Mutating an antibody Fv against a putative plasmid maintenance system antidote protein

Target, a putative plasmid maintenance system antidote protein from Maricaulaceae: MASGVLPSLDIHPGEVLKEDFMVPLGLSAVALAARLHTTPANVSRIVNGKQAVSAEMALRLARAFGTTPGFWLNLQSQYDIAALGDRLIEIEREVEPL

Starting Fv, with heavy chain (HC) and light chain (LC) each numbered sequentially: VH: QVQLVQSGAEVKKPGSSVKVSCKAFGGSISDLYISWVRQAPGQGLEWMGRINPKKGTTNYAQKFQGRVTLIADKSTNTAYMELSSLRSEDTAVYYCAGGYTSPKYGTGFIWGQGTMVTVSS VL: DIQMTQSPSSLSASVGDRVTITCRASQGVALRLAWYQQKPEKAPKSLIYAANKLSSGVPSRFSGSGSGTDFTLTISSLQPEDFATYYCQQYLYLPHTFGGGTKVEIK

Folding the sequences together gives this model.
């Protein structure tokens, strides 16, 4: 089994948005969408893990919740790497270090 | 309320392997993530890795990558941690710890009683 | 890996004292922070999860606060049974790193 695998996040950023931010603050998808100037469907897709957090959305979330944009982008990047699964090993075999 | 019960203490020689079991009672292991944590004598807690028994997916701390293997056996409701190429520095108490796969349950974390593994010549 | 810095490493206090232990993460972990109590030769016991939620059966003199990078465990009135070592753990990013521990001794 491979060595050198990067740390990975098992949880989609949308779960963090919902459970760590929205639920404690009593925010519905509709209320948050209004604050973010986006649609409730967009918020719902992110929360349910059906849509990635884009750079633009990361900025909106950072502003709304007092985080950095990097907080959201880091969560998304680590999730995306984790979602590769066995592809991580295949890429390590295909690509030699310089 | 789920309980985790671990296998008994082991004495091992350097270079060998150990396999510690962690059996769930009062609930299904498939409802939990199972983490493995060790504690050397007089030292703090060190996270080794975790397994999602439902999916069979694993994540390991880089320090243990290549030496640790985590297994879940749903038919016996038991998780296992196997550590190979043992050294004296691996002498520690090994704990399994369970958390629910849904953060909505909010019950905290459940710990096994620990398994002492002693590595000596 | 996220470094978890716990302070102080040890303290001595009297029964009835208010005790405060801090935990700092090297980067934000939202509310994914747990506190554990460990007595000699025993497994850790869950005290707090999600930064501020009391685990089942834990006395109300224990409380947790904070979010992001700075977290605090408070024991409002220290009891003789509270002498133990306390650990924080972040569980947002893998690996789920622990703080170095705080040993609380009763005078």
């Amino acid at each position: 089994m491979a060595s050198g695998v990067l740390p990975s996040l098992d949880i989609h950023p949308g779960e963090v948005l919902k459970e760590d931010f929205m639920v404690p603050l009593g925010l519905s998808a509709v209320a948050l969408a209004a604050r973010l100037h986006t649609t409730p469907a967009n918020v719902s897709r992110i929360v349910n893990g059906k849509q990635a957090v884009s750079a633009e959305m990361a900025l909106r979330l950072a502003r709304a919740f007092g985080t950095t944009p990097g907080f959201w982008l880091n969560l998304q990047s680590q999730y995306d790497i984790a979602a590769l699964g066995d592809r991580l090993i295949e890429i390590e075999r295909e690509v030699e270090p310089l | 309320q789920v309980q985790l019960v671990q296998s008994g203490a082991e004495v091992k020689k350097p270079g060998s392997s150990v396999k510690v079991s962690c059996k769930a009672f009062g609930g299904s292991i498939s409802d939990l993530y199972i983490s493995w944590v060790r504690q050397a004598p007089g030292q703090g807690l060190e996270w080794m890795g975790r397994i999602n028994p439902k999916k069979g997916t694993t994540n390991y701390a880089q320090k243990f990558q290549g030496r640790v293997t985590l297994i879940a056996d749903k038919s016996t409701n038991t998780a296992y941690m196997e550590l190979s190429s043992l050294r004296s520095e691996d002498t520690a108490v090994y704990y399994c710890a369970g958390g629910y796969t849904s953060p909505k349950y909010g019950t905290g974390f459940i710990w096994g009683q620990g398994t002492m593994v002693t590595v000596s010549s | 890996d996220i470094q978890m810095t716990q302070s102080p490493s040890s303290l001595s206090a009297s029964v009835g004292d208010r005790v405060t232990i801090t935990c700092r993460a090297s980067q934000g972990v939202a509310l994914r922070l747990a506190w554990y109590q460990q007595k000699p030769e025993k497994a850790p016991k869950s005290l707090i999860y999600a930064a501020n939620k009391l685990s089942s059966g834990v006395p109300s003199r224990f409380s947790g606060s904070g979010s992001g990078t700075d977290f605090t465990l408070t024991i409002s009135s220290l009891q003789p049974e509270d002498f133990a070592t306390y650990y924080c753990q972040q569980y947002l990013y893998l690996p789920h790193t622990f703080g170095g521990g705080t040993k609380v001794e009763i005078k």

All structures here are computed, and every effect comes from a prediction model's assessment of the interface rather than from measurement.

1. The first candidate carries LC Gly28His in CDR-L1, and predicted affinity rises over the starting design. Glycine only grazes target Phe71, whereas histidine packs against both that helix residue and Thr67 in a target loop. The pose shifts, and LC Ala30 loses its contact with target Phe21. The gain probably comes from placing a flat ring against an aromatic surface where there was no side chain before. This candidate becomes the baseline.

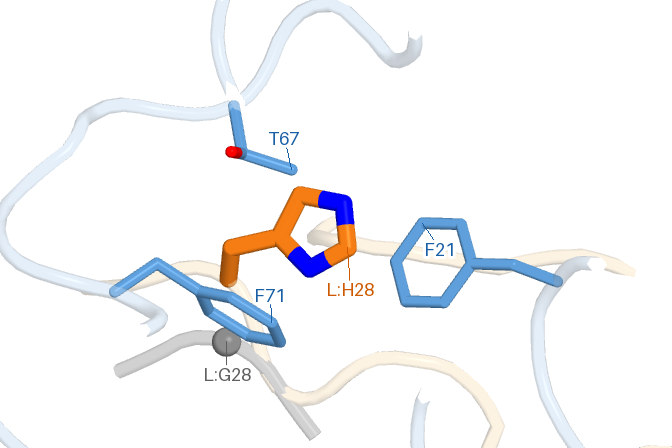
LC Gly28His near target Phe21, Thr67 and Phe71, with the old side chain in gray, the new one in orange and target residues in blue. The close-ups each come from a single predicted structure, whose polar contacts are dashed; the description keeps to bonds found in a majority of the models.

2. With LC Arg32Asp, also in CDR-L1, predicted binding is much weaker. In the baseline, the arginine forms salt bridges with Glu15 and Asp20 on a target helix and also packs against Asp20. The mutant cannot be placed with confidence, so its contacts are unknown. Replacing a long cation with a short anion beside these carboxylates plausibly turns attraction into repulsion. Arg32 stays.

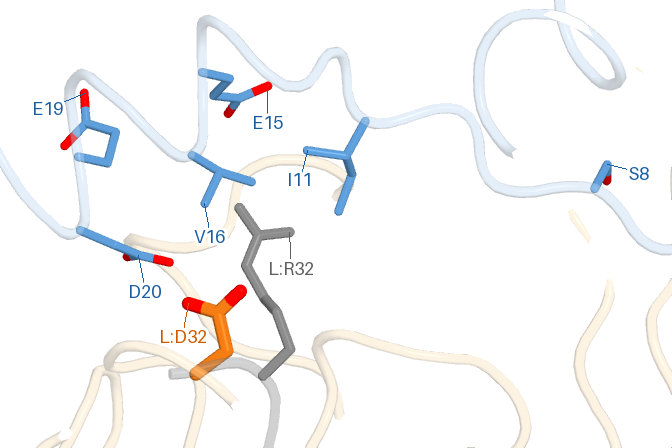
LC Arg32Asp with target Glu15, Val16, Glu19 and Asp20.

3. HC Gly108Ser in CDR-H3 leaves predicted affinity about the same. Neither glycine nor serine makes lasting contact with the target, so the added hydroxyl apparently has nothing there to engage. The baseline keeps its glycine.

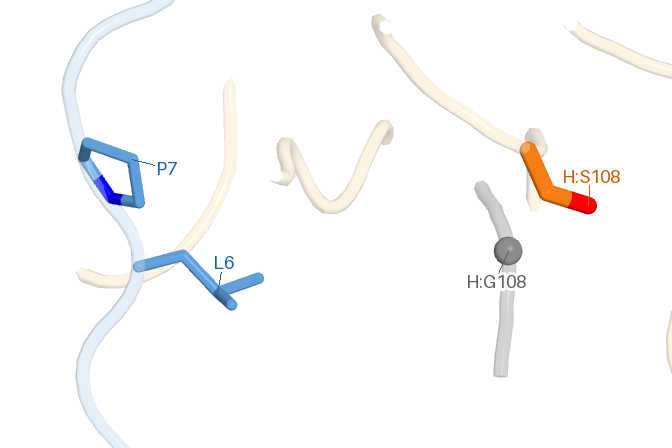
HC Gly108Ser with target Leu6 and Pro7.

4. For LC Leu94Ile in CDR-L3, predicted binding is essentially unchanged. The leucine packs against target Gln78, with a backbone hydrogen bond to the same residue, while isoleucine only brushes it. The pose moves, and LC Arg32 loses its salt bridge to target Glu15. Since these losses carry no clear cost, the Gln78 and Glu15 contacts may be dispensable. The mutation is not kept.

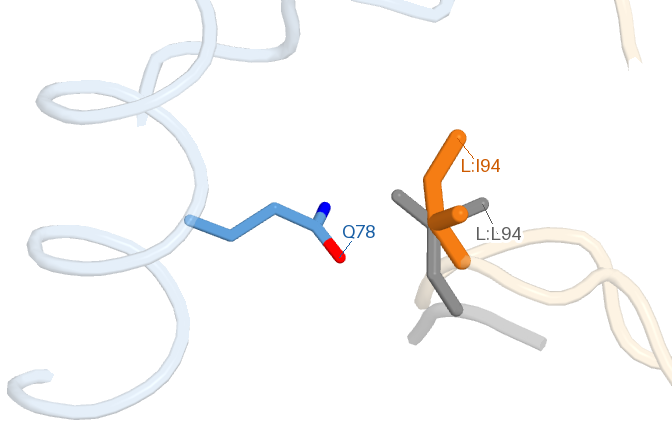
LC Leu94Ile beside target Gln78.

5. This candidate pairs HC Phe109Leu in CDR-H3 with LC Arg32Leu, and predicted affinity falls sharply. HC Phe109 has no consistent target contact in the baseline, while LC Arg32 holds the salt bridges to target Glu15 and Asp20. No reliable pose emerges for the double mutant. Losing the positive charge is the likelier cause, although this candidate cannot separate the two mutations. Both are discarded.

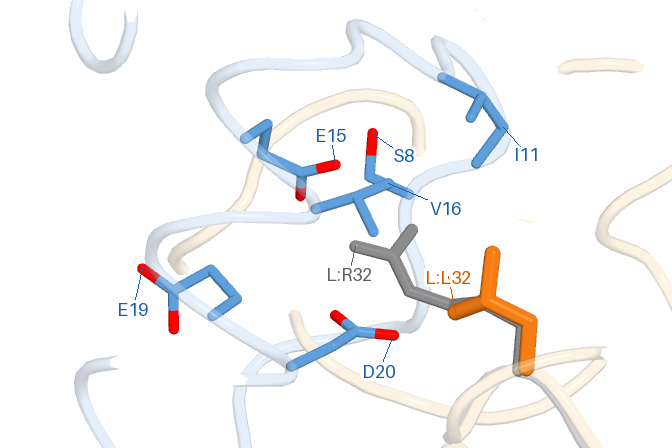
LC Arg32Leu laid onto the earlier design's pose, with target Glu15, Val16, Glu19 and Asp20.

6. Combining HC Thr107Ile in CDR-H3 with the framework mutation LC Tyr49Glu has no clear effect on predicted binding. Neither position engages the target consistently, before or after. The pose adjusts and HC Pro103 picks up packing against target Glu15, to no evident benefit. The baseline stays as it is.

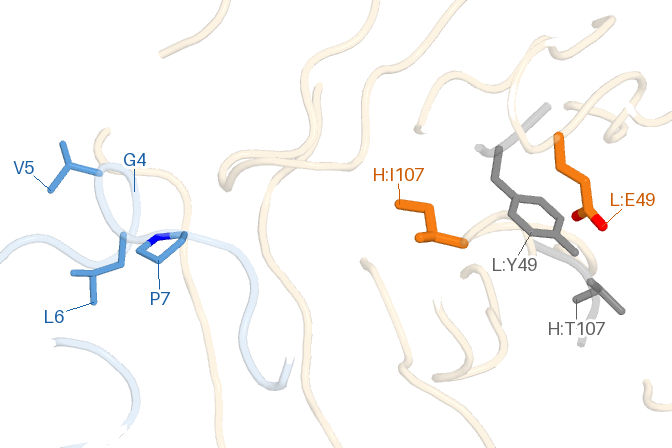
LC Tyr49Glu and HC Thr107Ile with target Gly4, Val5, Leu6 and Pro7.

7. LC Ala30Phe in CDR-L1 is predicted to impair binding severely. The alanine's methyl group packs against target Asp20, and with phenylalanine the model finds no dependable pose. A reasonable inference is that this part of the loop lies too close to the target helix to accommodate a ring. Ala30 is retained.

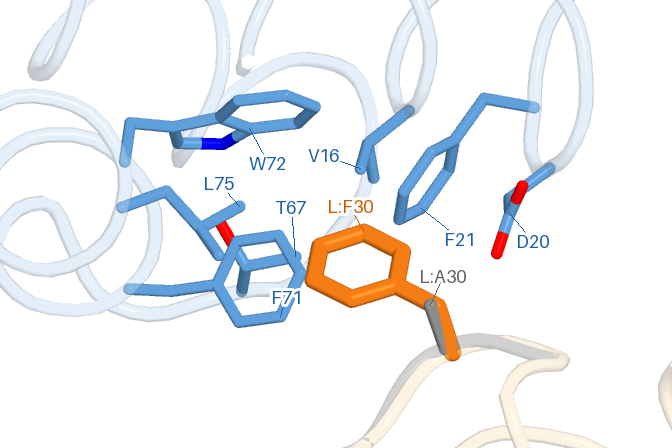
LC Ala30Phe laid onto the earlier design's pose, among target Val16, Asp20, Phe21, Phe71 and Leu75.

8. LC Leu94Phe is predicted to improve binding. The leucine's packing and backbone hydrogen bond with target Gln78 disappear, the pose shifts, and the phenylalanine shows no persistent target contact in this model. The contacts therefore do not explain the gain. This candidate is the new baseline, carrying LC His28 and LC Phe94.

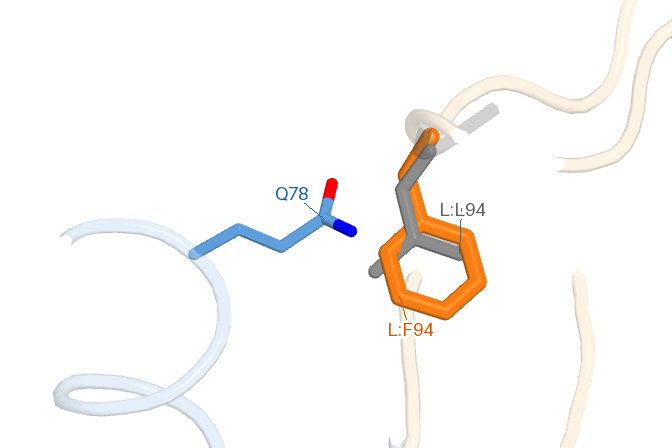
LC Leu94Phe with target Gln78.

9. When LC Arg32Leu is made on its own, predicted affinity falls steeply. The arginine's salt bridges to target Glu15 and Asp20 are no longer possible, and the complex has no trustworthy pose. This mutation alone could thus account for candidate 5. Because neutral leucine fares very poorly, as acidic aspartate does, avoiding repulsion seems insufficient: the site appears to need the arginine's positive charge and reach. The baseline keeps Arg32.

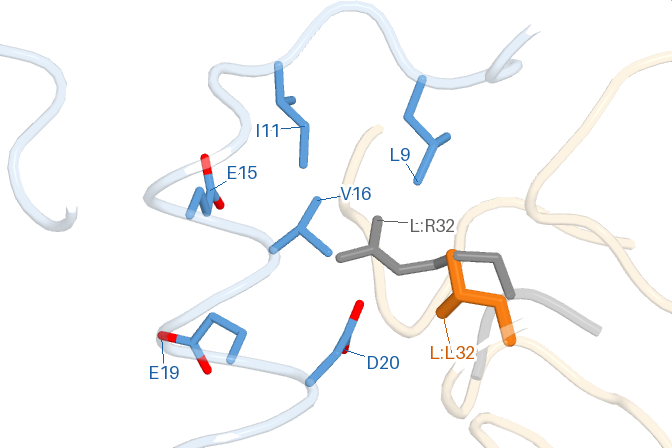
LC Arg32Leu with target Ile11, Glu15, Val16, Glu19 and Asp20.

10. With HC Gly99Gln and HC Thr107Asn together, both in CDR-H3, predicted binding is stronger. Neither position has a stable target contact with its old or new side chain, so direct interactions offer no explanation. The amides might influence the shape of the loop, but that is speculation, and neither mutation can be credited individually. Both join the baseline.

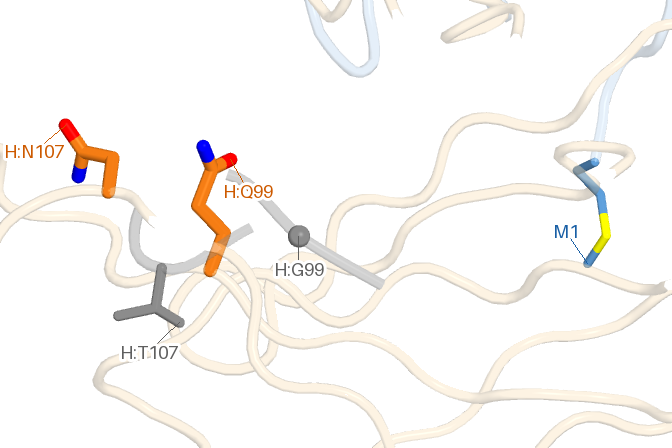
HC Gly99Gln and HC Thr107Asn with target Met1.

11. The next candidate makes two CDR-L3 mutations, LC Leu92Phe and LC Phe94Tyr, and predicted affinity falls. In the current baseline, LC Leu92 packs against target Leu75. LC Phe94 now lies along the target loop at Ser8, Leu9 and Asp10, with a main-chain hydrogen bond to the backbone of Ser8. Tyrosine preserves all of this and adds a hydrogen bond to Asp10, while Phe92 extends its packing to target Ile11, Val16 and Phe71.

The added contacts do not explain the decline. The larger ring at 92 may crowd the site, or the hydroxyl at 94 may cost more to strip of water than its bond repays. The pair leaves this unresolved, and neither is kept.

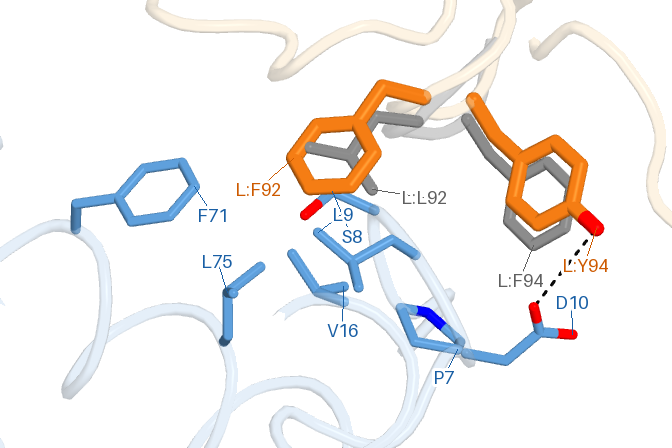
LC Leu92Phe and LC Phe94Tyr with target Ser8, Leu9, Asp10, Val16, Phe71 and Leu75.

12. Predicted binding is far weaker with LC His28Lys. Histidine packs against target Phe71 in the baseline, and lysine does too, so the contacts alone do not account for the drop. A compact, mostly neutral ring may suit this surface better than a flexible, charged chain, which would also fit histidine's advantage over glycine. His28 stays.

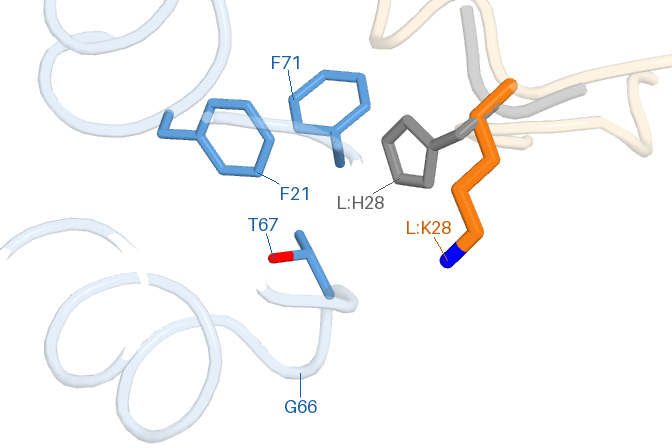
LC His28Lys near target Phe21, Gly66, Thr67 and Phe71.

13. LC Tyr93His in CDR-L3 is predicted to impair binding. The tyrosine spans the target's loop and helix, packing against Ser8, Leu9 and Leu75 and hydrogen bonding to Asn74. Histidine makes only glancing contact with Ser8, Leu75 and Gln78, although LC Leu92 gains packing against target Phe71. The smaller ring probably lacks the reach to fill this space and meet Asn74. The baseline is unchanged.

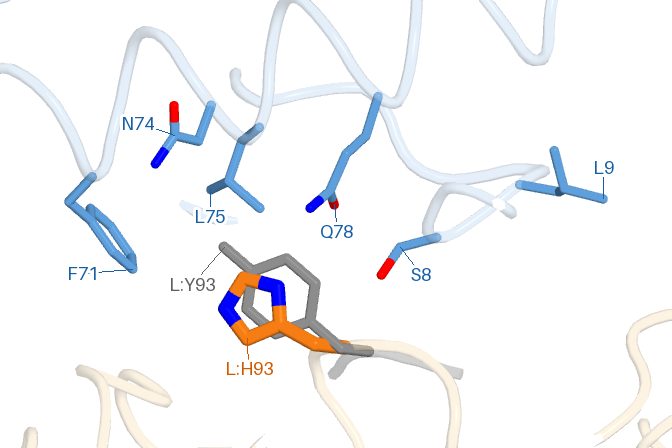
LC Tyr93His with target Ser8, Leu9, Asn74, Leu75 and Gln78.

14. Predicted affinity also falls with LC Phe94Gln. Glutamine keeps the backbone hydrogen bond and packing with target Ser8 and adds another hydrogen bond to it, but loses the phenylalanine's packing against Leu9 and Asp10. Broad nonpolar coverage of this loop seems to be worth more than an extra polar bond, consistent with phenylalanine also outperforming the smaller leucine. Phe94 is retained.

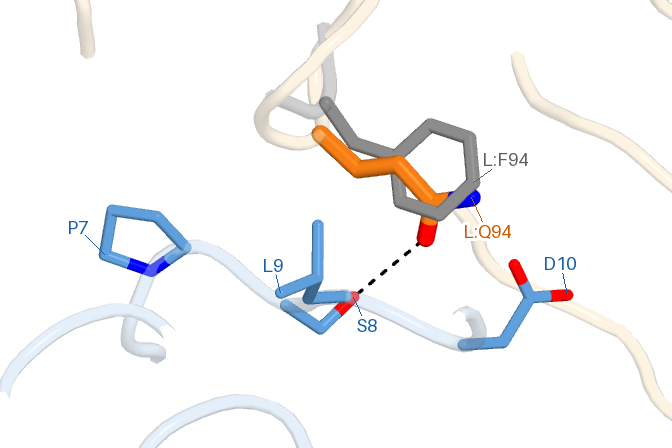
LC Phe94Gln along target Pro7, Ser8, Leu9 and Asp10.

15. With LC Tyr93Gly, predicted binding is weaker. The tyrosine's packing and its bond to target Asn74 vanish, and neighboring LC Phe94 loses its backbone hydrogen bond to target Ser8. New packing of LC Ala30 against target Phe21 and LC Leu92 against target Phe71 does not make up the difference. As with histidine, lost reach is a likely cause, and glycine may also loosen the loop. Tyr93 stays.

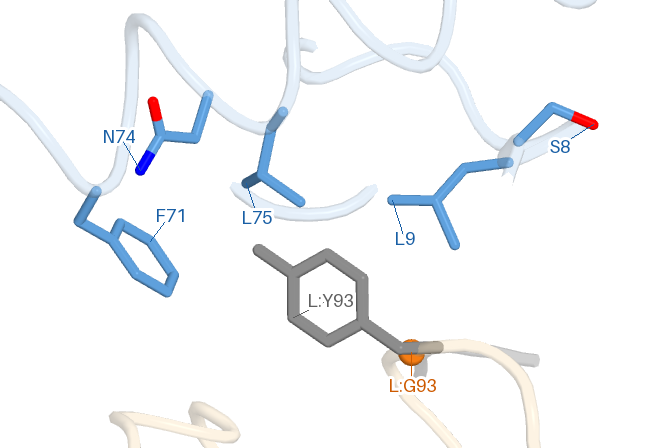
LC Tyr93Gly with target Ser8, Leu9, Phe71, Asn74 and Leu75.

The best design overall is candidate 10, which carries LC Gly28His, LC Leu94Phe, HC Gly99Gln and HC Thr107Asn. Its predicted binding is much stronger than that of the starting Fv, and its interface is modelled with confidence.

Final sequence: VH: QVQLVQSGAEVKKPGSSVKVSCKAFGGSISDLYISWVRQAPGQGLEWMGRINPKKGTTNYAQKFQGRVTLIADKSTNTAYMELSSLRSEDTAVYYCAGQYTSPKYGNGFIWGQGTMVTVSS VL: DIQMTQSPSSLSASVGDRVTITCRASQHVALRLAWYQQKPEKAPKSLIYAANKLSSGVPSRFSGSGSGTDFTLTISSLQPEDFATYYCQQYLYFPHTFGGGTKVEIK

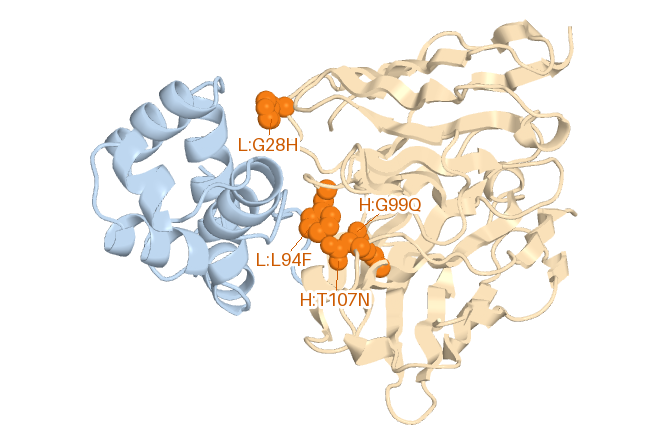
The final complex, with the target in pale blue, the binder in pale orange and side chains that differ from the start as orange spheres.

Against this target, the predictions favor an interface carried mainly by the light chain. In CDR-L1, they favor arginine at LC 32 to pair with target Asp20, a small residue such as alanine at LC 30, and histidine at LC 28 against target Phe71. In CDR-L3, they favor tyrosine at LC 93, reaching target Ser8, Leu9, Asn74 and Leu75, and phenylalanine at LC 94 along the Ser8 to Asp10 loop. Leucine at LC 92, against target Leu75, is the safer choice, though its replacement is tested only in a pair.

Other modelled contacts are never probed by mutation: LC Leu31 with target Asp20 and Pro24, HC Arg50 in a salt bridge with target Asp10, and HC Pro103 against target Glu19. HC Gln99 and Asn107 are favored together, for reasons the contacts do not reveal.

The predictions argue most strongly against an acidic or aliphatic replacement at LC 32, a bulky ring at LC 30 and lysine at LC 28. They also disfavor shrinking LC 93 and trading the nonpolar ring at LC 94 for glutamine, even when the change brings new contacts.